# Fitting an antibody to a charged face of an AlpA regulator

The site on this AlpA-family transcriptional regulator from Hyphomicrobiales posed a mixed chemical problem. Arginines and lysines lay alongside acidic residues and small nonpolar patches. Covering such a surface means displacing water from charged groups, a cost the binder has to repay with contacts of its own.

The target sequence was: MPRTSGRIETISWVPRGLCKEEAAYYIGVGTTKFDELVADRRMPRGKKIDGRIVWDRVQLDMAFSDLAEAGENAIDAALRKAG

The starting antibody Fv was: VH: EVQLVESGGGLVQPGGSLRLSCAASGFTFSDYDMNWVRQAPGKGLEWVGEIQDSWYNYTTHYAESVKGRFTISRDDSKNSLYLQMNSLKTEDTAVYYCARFPYPDGYTTDPEYRKAPWGQGTTVTVSS VL: DIVMTQTPLSLSVTPGQPASISCKSSQSLLRSKAPTPLNWVLQKPGQSPQRLIYEVSKRDSGVPDRFSGSGSGTDFTLKISRVEAEDVGVYYCMQQRAHSTFGQGTKLEIK

This is the structural model for those sequences.
Amino acid sequence: MPRTSGRIETISWVPRGLCKEEAAYYIGVGTTKFDELVADRRMPRGKKIDGRIVWDRVQLDMAFSDLAEAGENAIDAALRKAG
Amino acid sequence: EVQLVESGGGLVQPGGSLRLSCAASGFTFSDYDMNWVRQAPGKGLEWVGEIQDSWYNYTTHYAESVKGRFTISRDDSKNSLYLQMNSLKTEDTAVYYCARFPYPDGYTTDPEYRKAPWGQGTTVTVSS
Amino acid sequence: DIVMTQTPLSLSVTPGQPASISCKSSQSLLRSKAPTPLNWVLQKPGQSPQRLIYEVSKRDSGVPDRFSGSGSGTDFTLKISRVEAEDVGVYYCMQQRAHSTFGQGTKLEIK
């Protein structure tokens, strides 16, 4: 957050904690697809904070890297098998 | 202190139905995923399925061998996990265990979350 | 589906001697910058299963240090440096990378 110290600076911060809508957007999917990815553990779970779920952006990055490695992989096969 | 106790096993004919229960105590049940695992006589452990906690909409996943025939449910107000088994086959004969498997996210440091208790098991026999 | 294959399926060991159990997964269990979700579970005769090792090599509370786990990717090993009578039972590897699946089990007996 910006603070004044004799002059005004505007600082734009990259969020570390993301709500579901932000997390889904961050990895480029809709929230329905994001829920599917979390449920079958292709994406991490969020932290439970006082009645909210907040995703760690760093963990999303790591899980996204695993998605990209395999092309048609176990993840795609899990998608075709309804739980 | 953390305990899981299965019940509801018995003898049932092929094609029949049976409902198993698992009573949980000593932890906040609604915060944990729960699993069913079975073991046929003289055989190894086979994962049956999971039900996720209240924060993840109680989503279920099943092993292919039981999909469409078994339904996992839970009642967090009663600290209870259930397994409804329909269209039973002789190969479903097993001891059924409920278990709490820690979510494998790698970042939690909570010692309670890392505990992985198993129940004592309840026996299901599917026979003519 | 990730298939876990254990060898040997049966092992008979003289007390005080080492034992080694191999577990291979049909797909890599590696995760980017996260622990590999590979567990070892013991079922002693007449008892419920109990987890011994999680994240490949981390021992659960109360597990003796003669038990050690190692491996990476698709190949994992459980070693017991000096087998004792209380170690008899069936040992399973279990993956949690994609749902949960167990190996066939390795029965450990004392000669």

Nothing here was measured in an experiment; both the structures and the binding effects were computational predictions. A script chose the mutations, and each variant was compared with its parent, the best design up to that point. Binder residues carry a VH or VL label, while unlabelled residues belong to the target. Numbering runs sequentially along each chain.

## 1. VH Y56F + VL R31Q

VH Tyr56, in CDR-H2, lay against Val38, Arg45 and Ile53 and hydrogen-bonded to the Gly46 backbone. VL Arg31, in CDR-L1, only grazed Asp66. The prediction for this pair was reduced binding.

VH Phe56 lost the Gly46 bond and the Ile53 contact, while VL Gln31 hydrogen-bonded to Arg41. The binder also shifted, breaking the salt bridge from VH Glu50 to Arg41. The missing hydroxyl may have mattered, but neither mutation was tested alone.

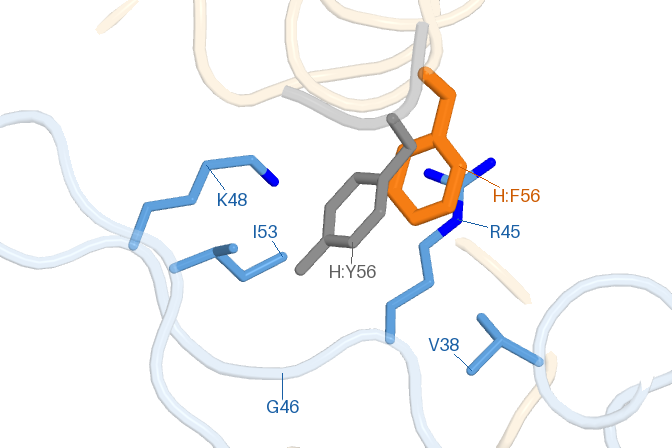
VH Y56F near Val38, Arg45, Gly46 and Ile53, with the old side chain gray, the new one orange and target residues blue. Dashes in these pictures mark polar contacts in a single prediction; the text goes by what most predictions agree on, which may be fewer bonds.

## 2. VH D53E + VL R31L

VH Asp53, in CDR-H2, formed salt bridges with Arg45 and Lys48, whereas VL Arg31 hardly reached Asp66. With these mutations, the binder was expected to bind about as tightly, and the parent stayed.

VH Glu53 kept both bridges, and VL Leu31 found no lasting partner. The flexible basic side chains apparently accommodated either length of acid.

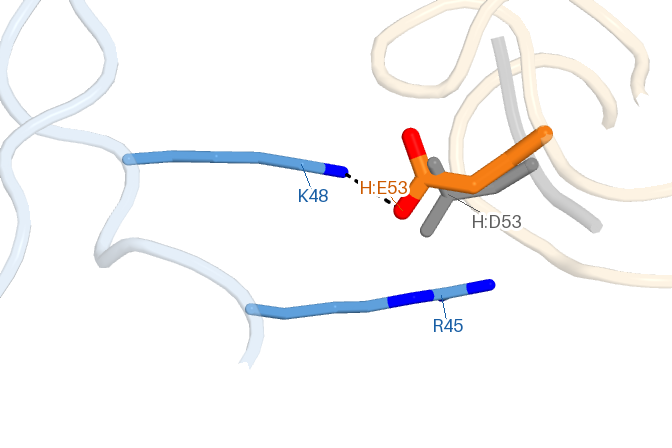
VH D53E beside Arg45 and Lys48.

## 3. VH D53E + VH W55D

VH Asp53 paired with Arg45 and Lys48, and nearby VH Trp55 rested on Lys48, Gly51 and Ile53. For this variant, predicted binding improved, making it the new parent.

VH Asp55 still touched Ile53 and added a salt bridge to Lys48, which VH Glu53 also engaged. An acid plausibly suited that lysine better than an indole did. Variant 2 pointed toward VH W55D as the cause, without isolating it.

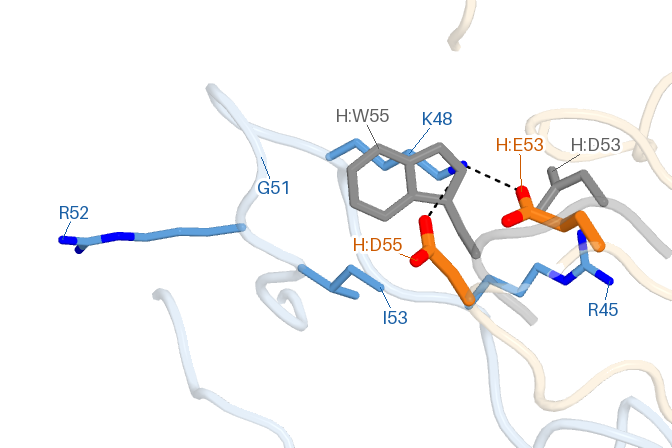
VH W55D and VH D53E with Arg45, Lys48, Gly51 and Ile53.

## 4. VL A98V

VL Ala98, in CDR-L3, touched Leu79. For the valine variant, expected binding was on par with the parent's, so alanine remained.

Valine reached Ile75 and Ala78 as well, but the wider nonpolar contact near the target's C-terminus brought no evident benefit.

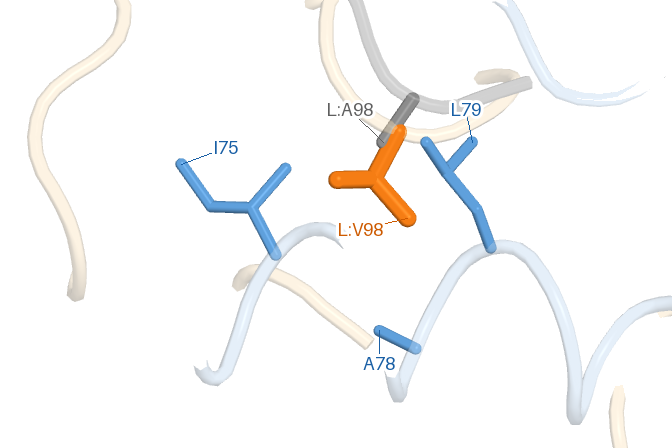
VL A98V beside Ile75, Ala78 and Leu79.

## 5. VL R97G

VL Arg97, in CDR-L3, had paired with Asp66 at the start but leaned on Ile75 in the current parent. Under VL R97G, predicted affinity moved upward, and the mutation was carried forward.

Glycine itself only brushed Arg41, but the binder settled differently, bringing VL Ala98 against Asp40. Removing a bulky cation near Arg41 may have eased crowding or repulsion, or glycine may have freed the loop to bend.

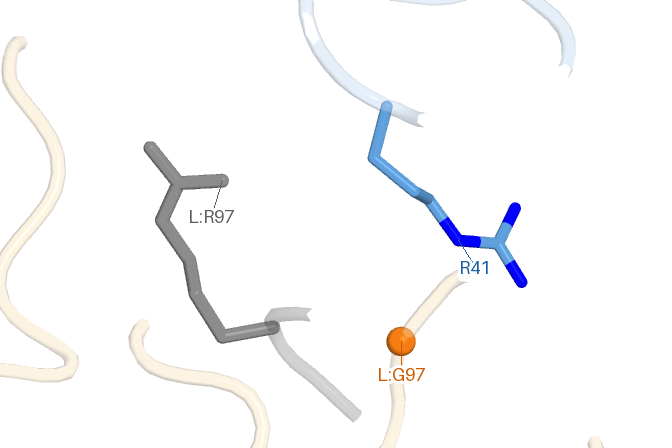
VL R97G near Arg41, with the old binder overlaid on the new pose.

## 6. VH D31W + VH Y107P

VH Asp31, in CDR-H1, formed a salt bridge with Lys48, and VH Tyr107, in CDR-H3, lay against Lys47. This variant's affinity was estimated to be lower than the parent's.

VH Trp31 scarcely met Lys48, VH Pro107 made no stable contact, and VH Glu53 lost a bridge to Arg45. Lost charge pairing or proline's constraint on the loop could each have been responsible.

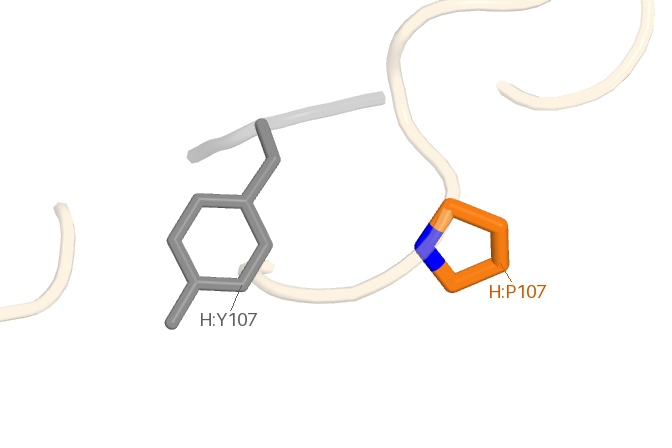
VH Y107P, with the old binder overlaid on the new pose and no target residue close enough to draw.

## 7. VH D55W + VL G97R

These mutations restored two starting residues. VH Asp55 had been bridging to Lys48 and touching Ile53, while VL Gly97 skimmed Arg41. The computed verdict was reduced binding, so the parent stood.

The binder moved, and VL Ala98 left Asp40. VH Trp55 regained its old contacts at the expense of the salt bridge, and VL Arg97 only grazed Asp66. This agreed with variants 3 and 5, though the two costs could not be separated.

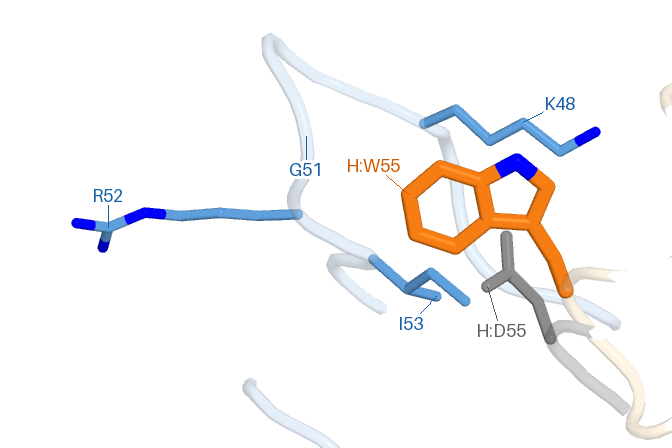
VH D55W with Lys48, Gly51, Arg52 and Ile53.

## 8. VL K33F + VL A34S

In CDR-L1, VL Lys33 touched Met62, and VL Ala34 had no consistent partner. With both mutated, the binder was expected to bind more tightly, and it became the parent.

VL Phe33 nestled against Pro44, Met62, Ala63 and Asp66, and its backbone hydrogen-bonded to Gln59. VL Ser34 remained unengaged. An aromatic ring probably suited this largely nonpolar patch better than lysine, although a contribution from serine could not be excluded.

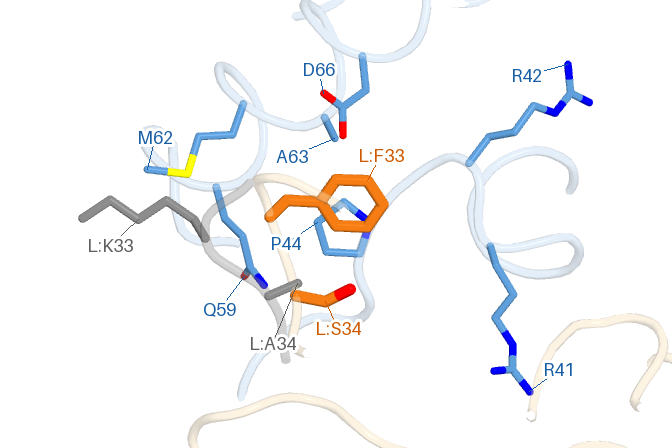
VL K33F and VL A34S with Pro44, Gln59, Met62, Ala63 and Asp66.

## 9. VH Y107Q + VL F33W

VH Tyr107 touched Lys47 and hydrogen-bonded to the Gly46 backbone, while VL Phe33 covered the patch around Met62. Predicted binding persisted essentially unchanged, and neither mutation was kept.

VL Trp33 held the same patch and added Arg41 and Met43, whereas VH Gln107 made only glancing contacts. Either both changes were tolerated, or a gain offset a loss.

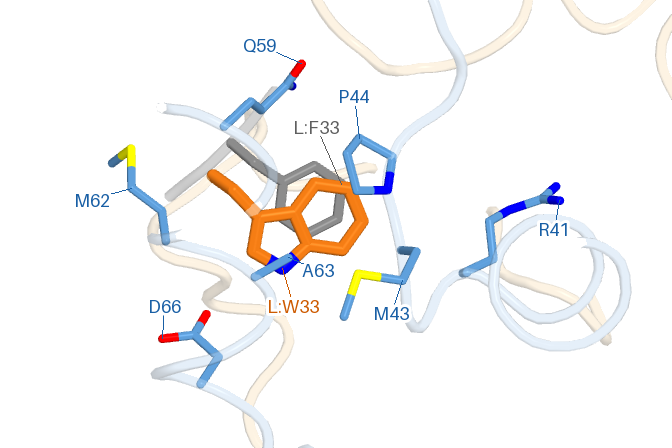
VL F33W among Arg41, Met43, Pro44, Met62, Ala63 and Asp66.

## 10. VH Y107W + VL S32K

VH Tyr107 engaged Gly46 and Lys47, and VL Ser32, in CDR-L1, hydrogen-bonded to Asp66 and the Met62 backbone. Expected binding was level with that of the parent, which was retained.

VH Trp107 lay against Lys47 and Gln59. VL Lys32 kept its backbone bond to Asp66 and traded the other hydrogen bonds for a salt bridge to Glu69, perhaps an even exchange.

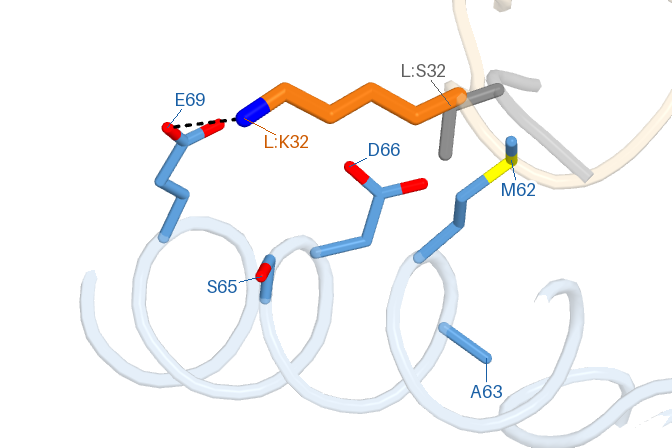
VL S32K near Met62, Asp66 and Glu69.

## 11. VH S54K

VH Ser54 sat between two CDR-H2 acids with no regular target contact. Under VH S54K, modelled affinity did not move appreciably, and serine stayed.

Lysine found no partner either. It presumably faced solvent, which would explain why a positive charge was tolerated in this acidic loop.

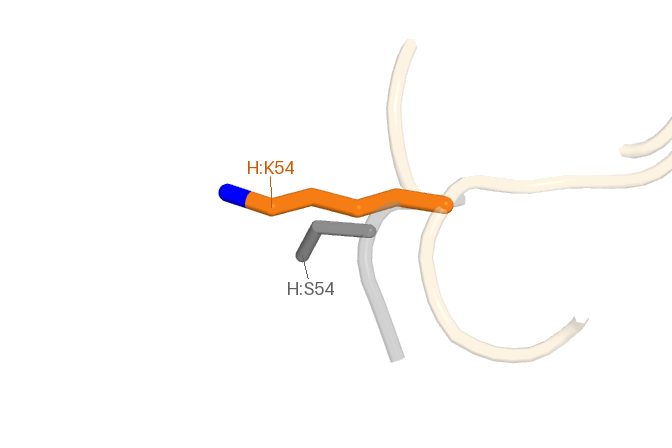
VH S54K, with no target residue near enough to show.

## 12. VH D33P + VL G97Y

VH Asp33, in CDR-H1, formed a salt bridge with Arg45, and the VL Gly97 backbone now hydrogen-bonded to Arg41. The variant's estimated affinity fell below the parent's.

VH Pro33 touched Arg45 without pairing with its charge, and VL Tyr97 lost the Arg41 bond. The bridge from VH Glu53 to Lys48 also disappeared, and new contacts elsewhere did not compensate. Removing the acid may have hurt, as may returning bulk to VL position 97.

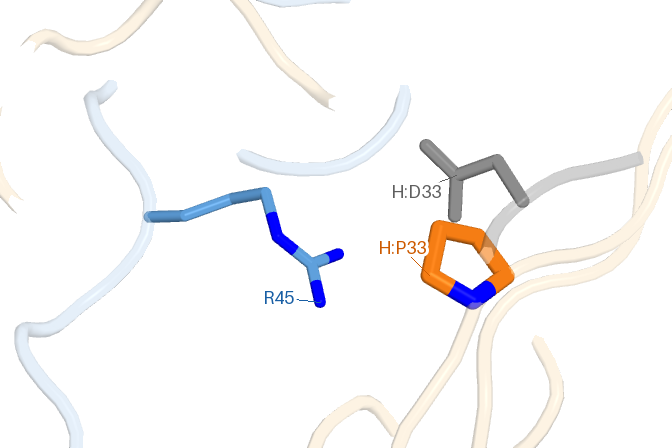
VH D33P beside Arg45.

## 13. VH Y107F

This mutation removed just the hydroxyl from VH Tyr107, which bonded to the Gly46 backbone and rested on Lys47. The prediction was no real effect on binding, and tyrosine was kept.

Phenylalanine held on to Lys47 without the hydrogen bond, suggesting that this bond was worth little more than one to water.

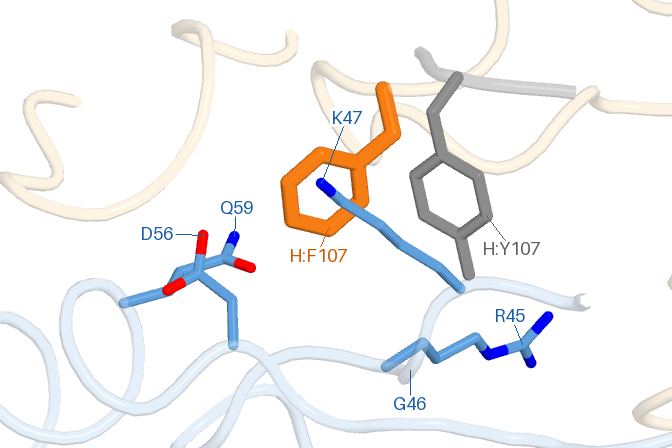
VH Y107F with Gly46, Lys47 and Gln59.

## 14. VL A98V

VL Ala98 now sat against Asp40, a different setting from that in variant 4. With valine there, the binder was expected to bind about as tightly, leaving the parent in place.

Valine touched both Asp40 and Arg41. In either setting, its extra reach seemed to add little.

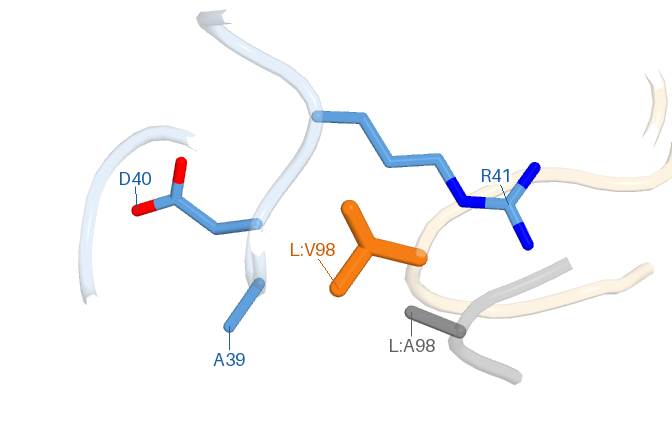
VL A98V beside Ala39, Asp40 and Arg41.

## 15. VL R31L

In this parent, VL Arg31 hydrogen-bonded to the Arg41 backbone. For the leucine variant, computed binding remained much the same, and the mutation was not adopted.

Leucine gave up that bond and merely brushed Asp66. As in variant 2, the arginine appeared dispensable.

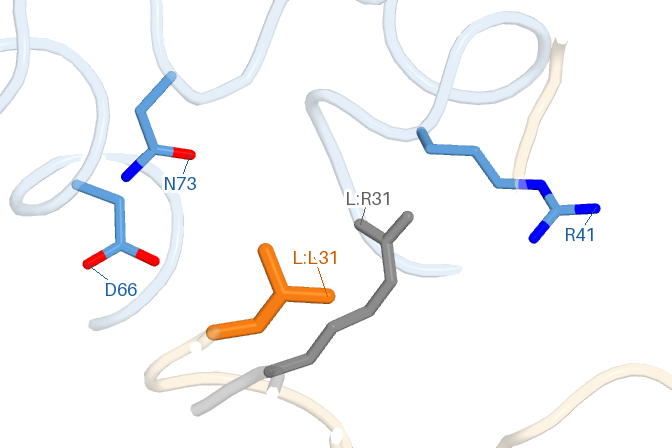
VL R31L with Arg41, Asp66 and Asn73.

## What the predictions favored

The best design was variant 8, carrying VH D53E + VH W55D + VL K33F + VL A34S + VL R97G. Its predicted binding was far better than the starting design's, and its interface was modelled with confidence.

Its sequence was: VH: EVQLVESGGGLVQPGGSLRLSCAASGFTFSDYDMNWVRQAPGKGLEWVGEIQESDYNYTTHYAESVKGRFTISRDDSKNSLYLQMNSLKTEDTAVYYCARFPYPDGYTTDPEYRKAPWGQGTTVTVSS VL: DIVMTQTPLSLSVTPGQPASISCKSSQSLLRSFSPTPLNWVLQKPGQSPQRLIYEVSKRDSGVPDRFSGSGSGTDFTLKISRVEAEDVGVYYCMQQGAHSTFGQGTKLEIK

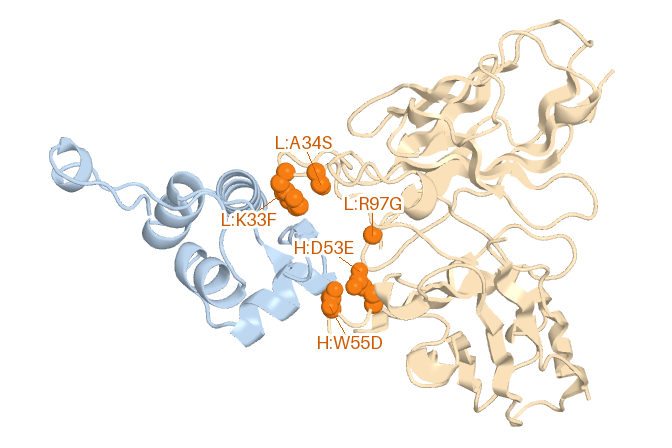
The final complex, with the target pale blue, the binder pale orange and side chains that differ from the start as orange spheres.

The predictions favored an acidic VH surface facing Arg41, Arg45 and Lys48, supplied by VH Asp31, Asp33, Glu50, Glu53 and Asp55. VH Tyr56 and the untested VH Tyr103 added aromatic packing against Arg45. On VL, the better designs had an aromatic ring at position 33, over Pro44, Met62 and Ala63, and glycine at position 97, beside Arg41.

VH positions 54 and 107 and VL positions 31, 32 and 98 accepted some substitutions without predicted gain, even when contacts were added. The clearest thing to avoid was arginine, and perhaps any bulky side chain, at VL position 97. Paired mutations also argued, less directly, against replacing the VH acids with nonpolar residues, putting proline into the contacting loops, or removing the hydroxyl of VH Tyr56.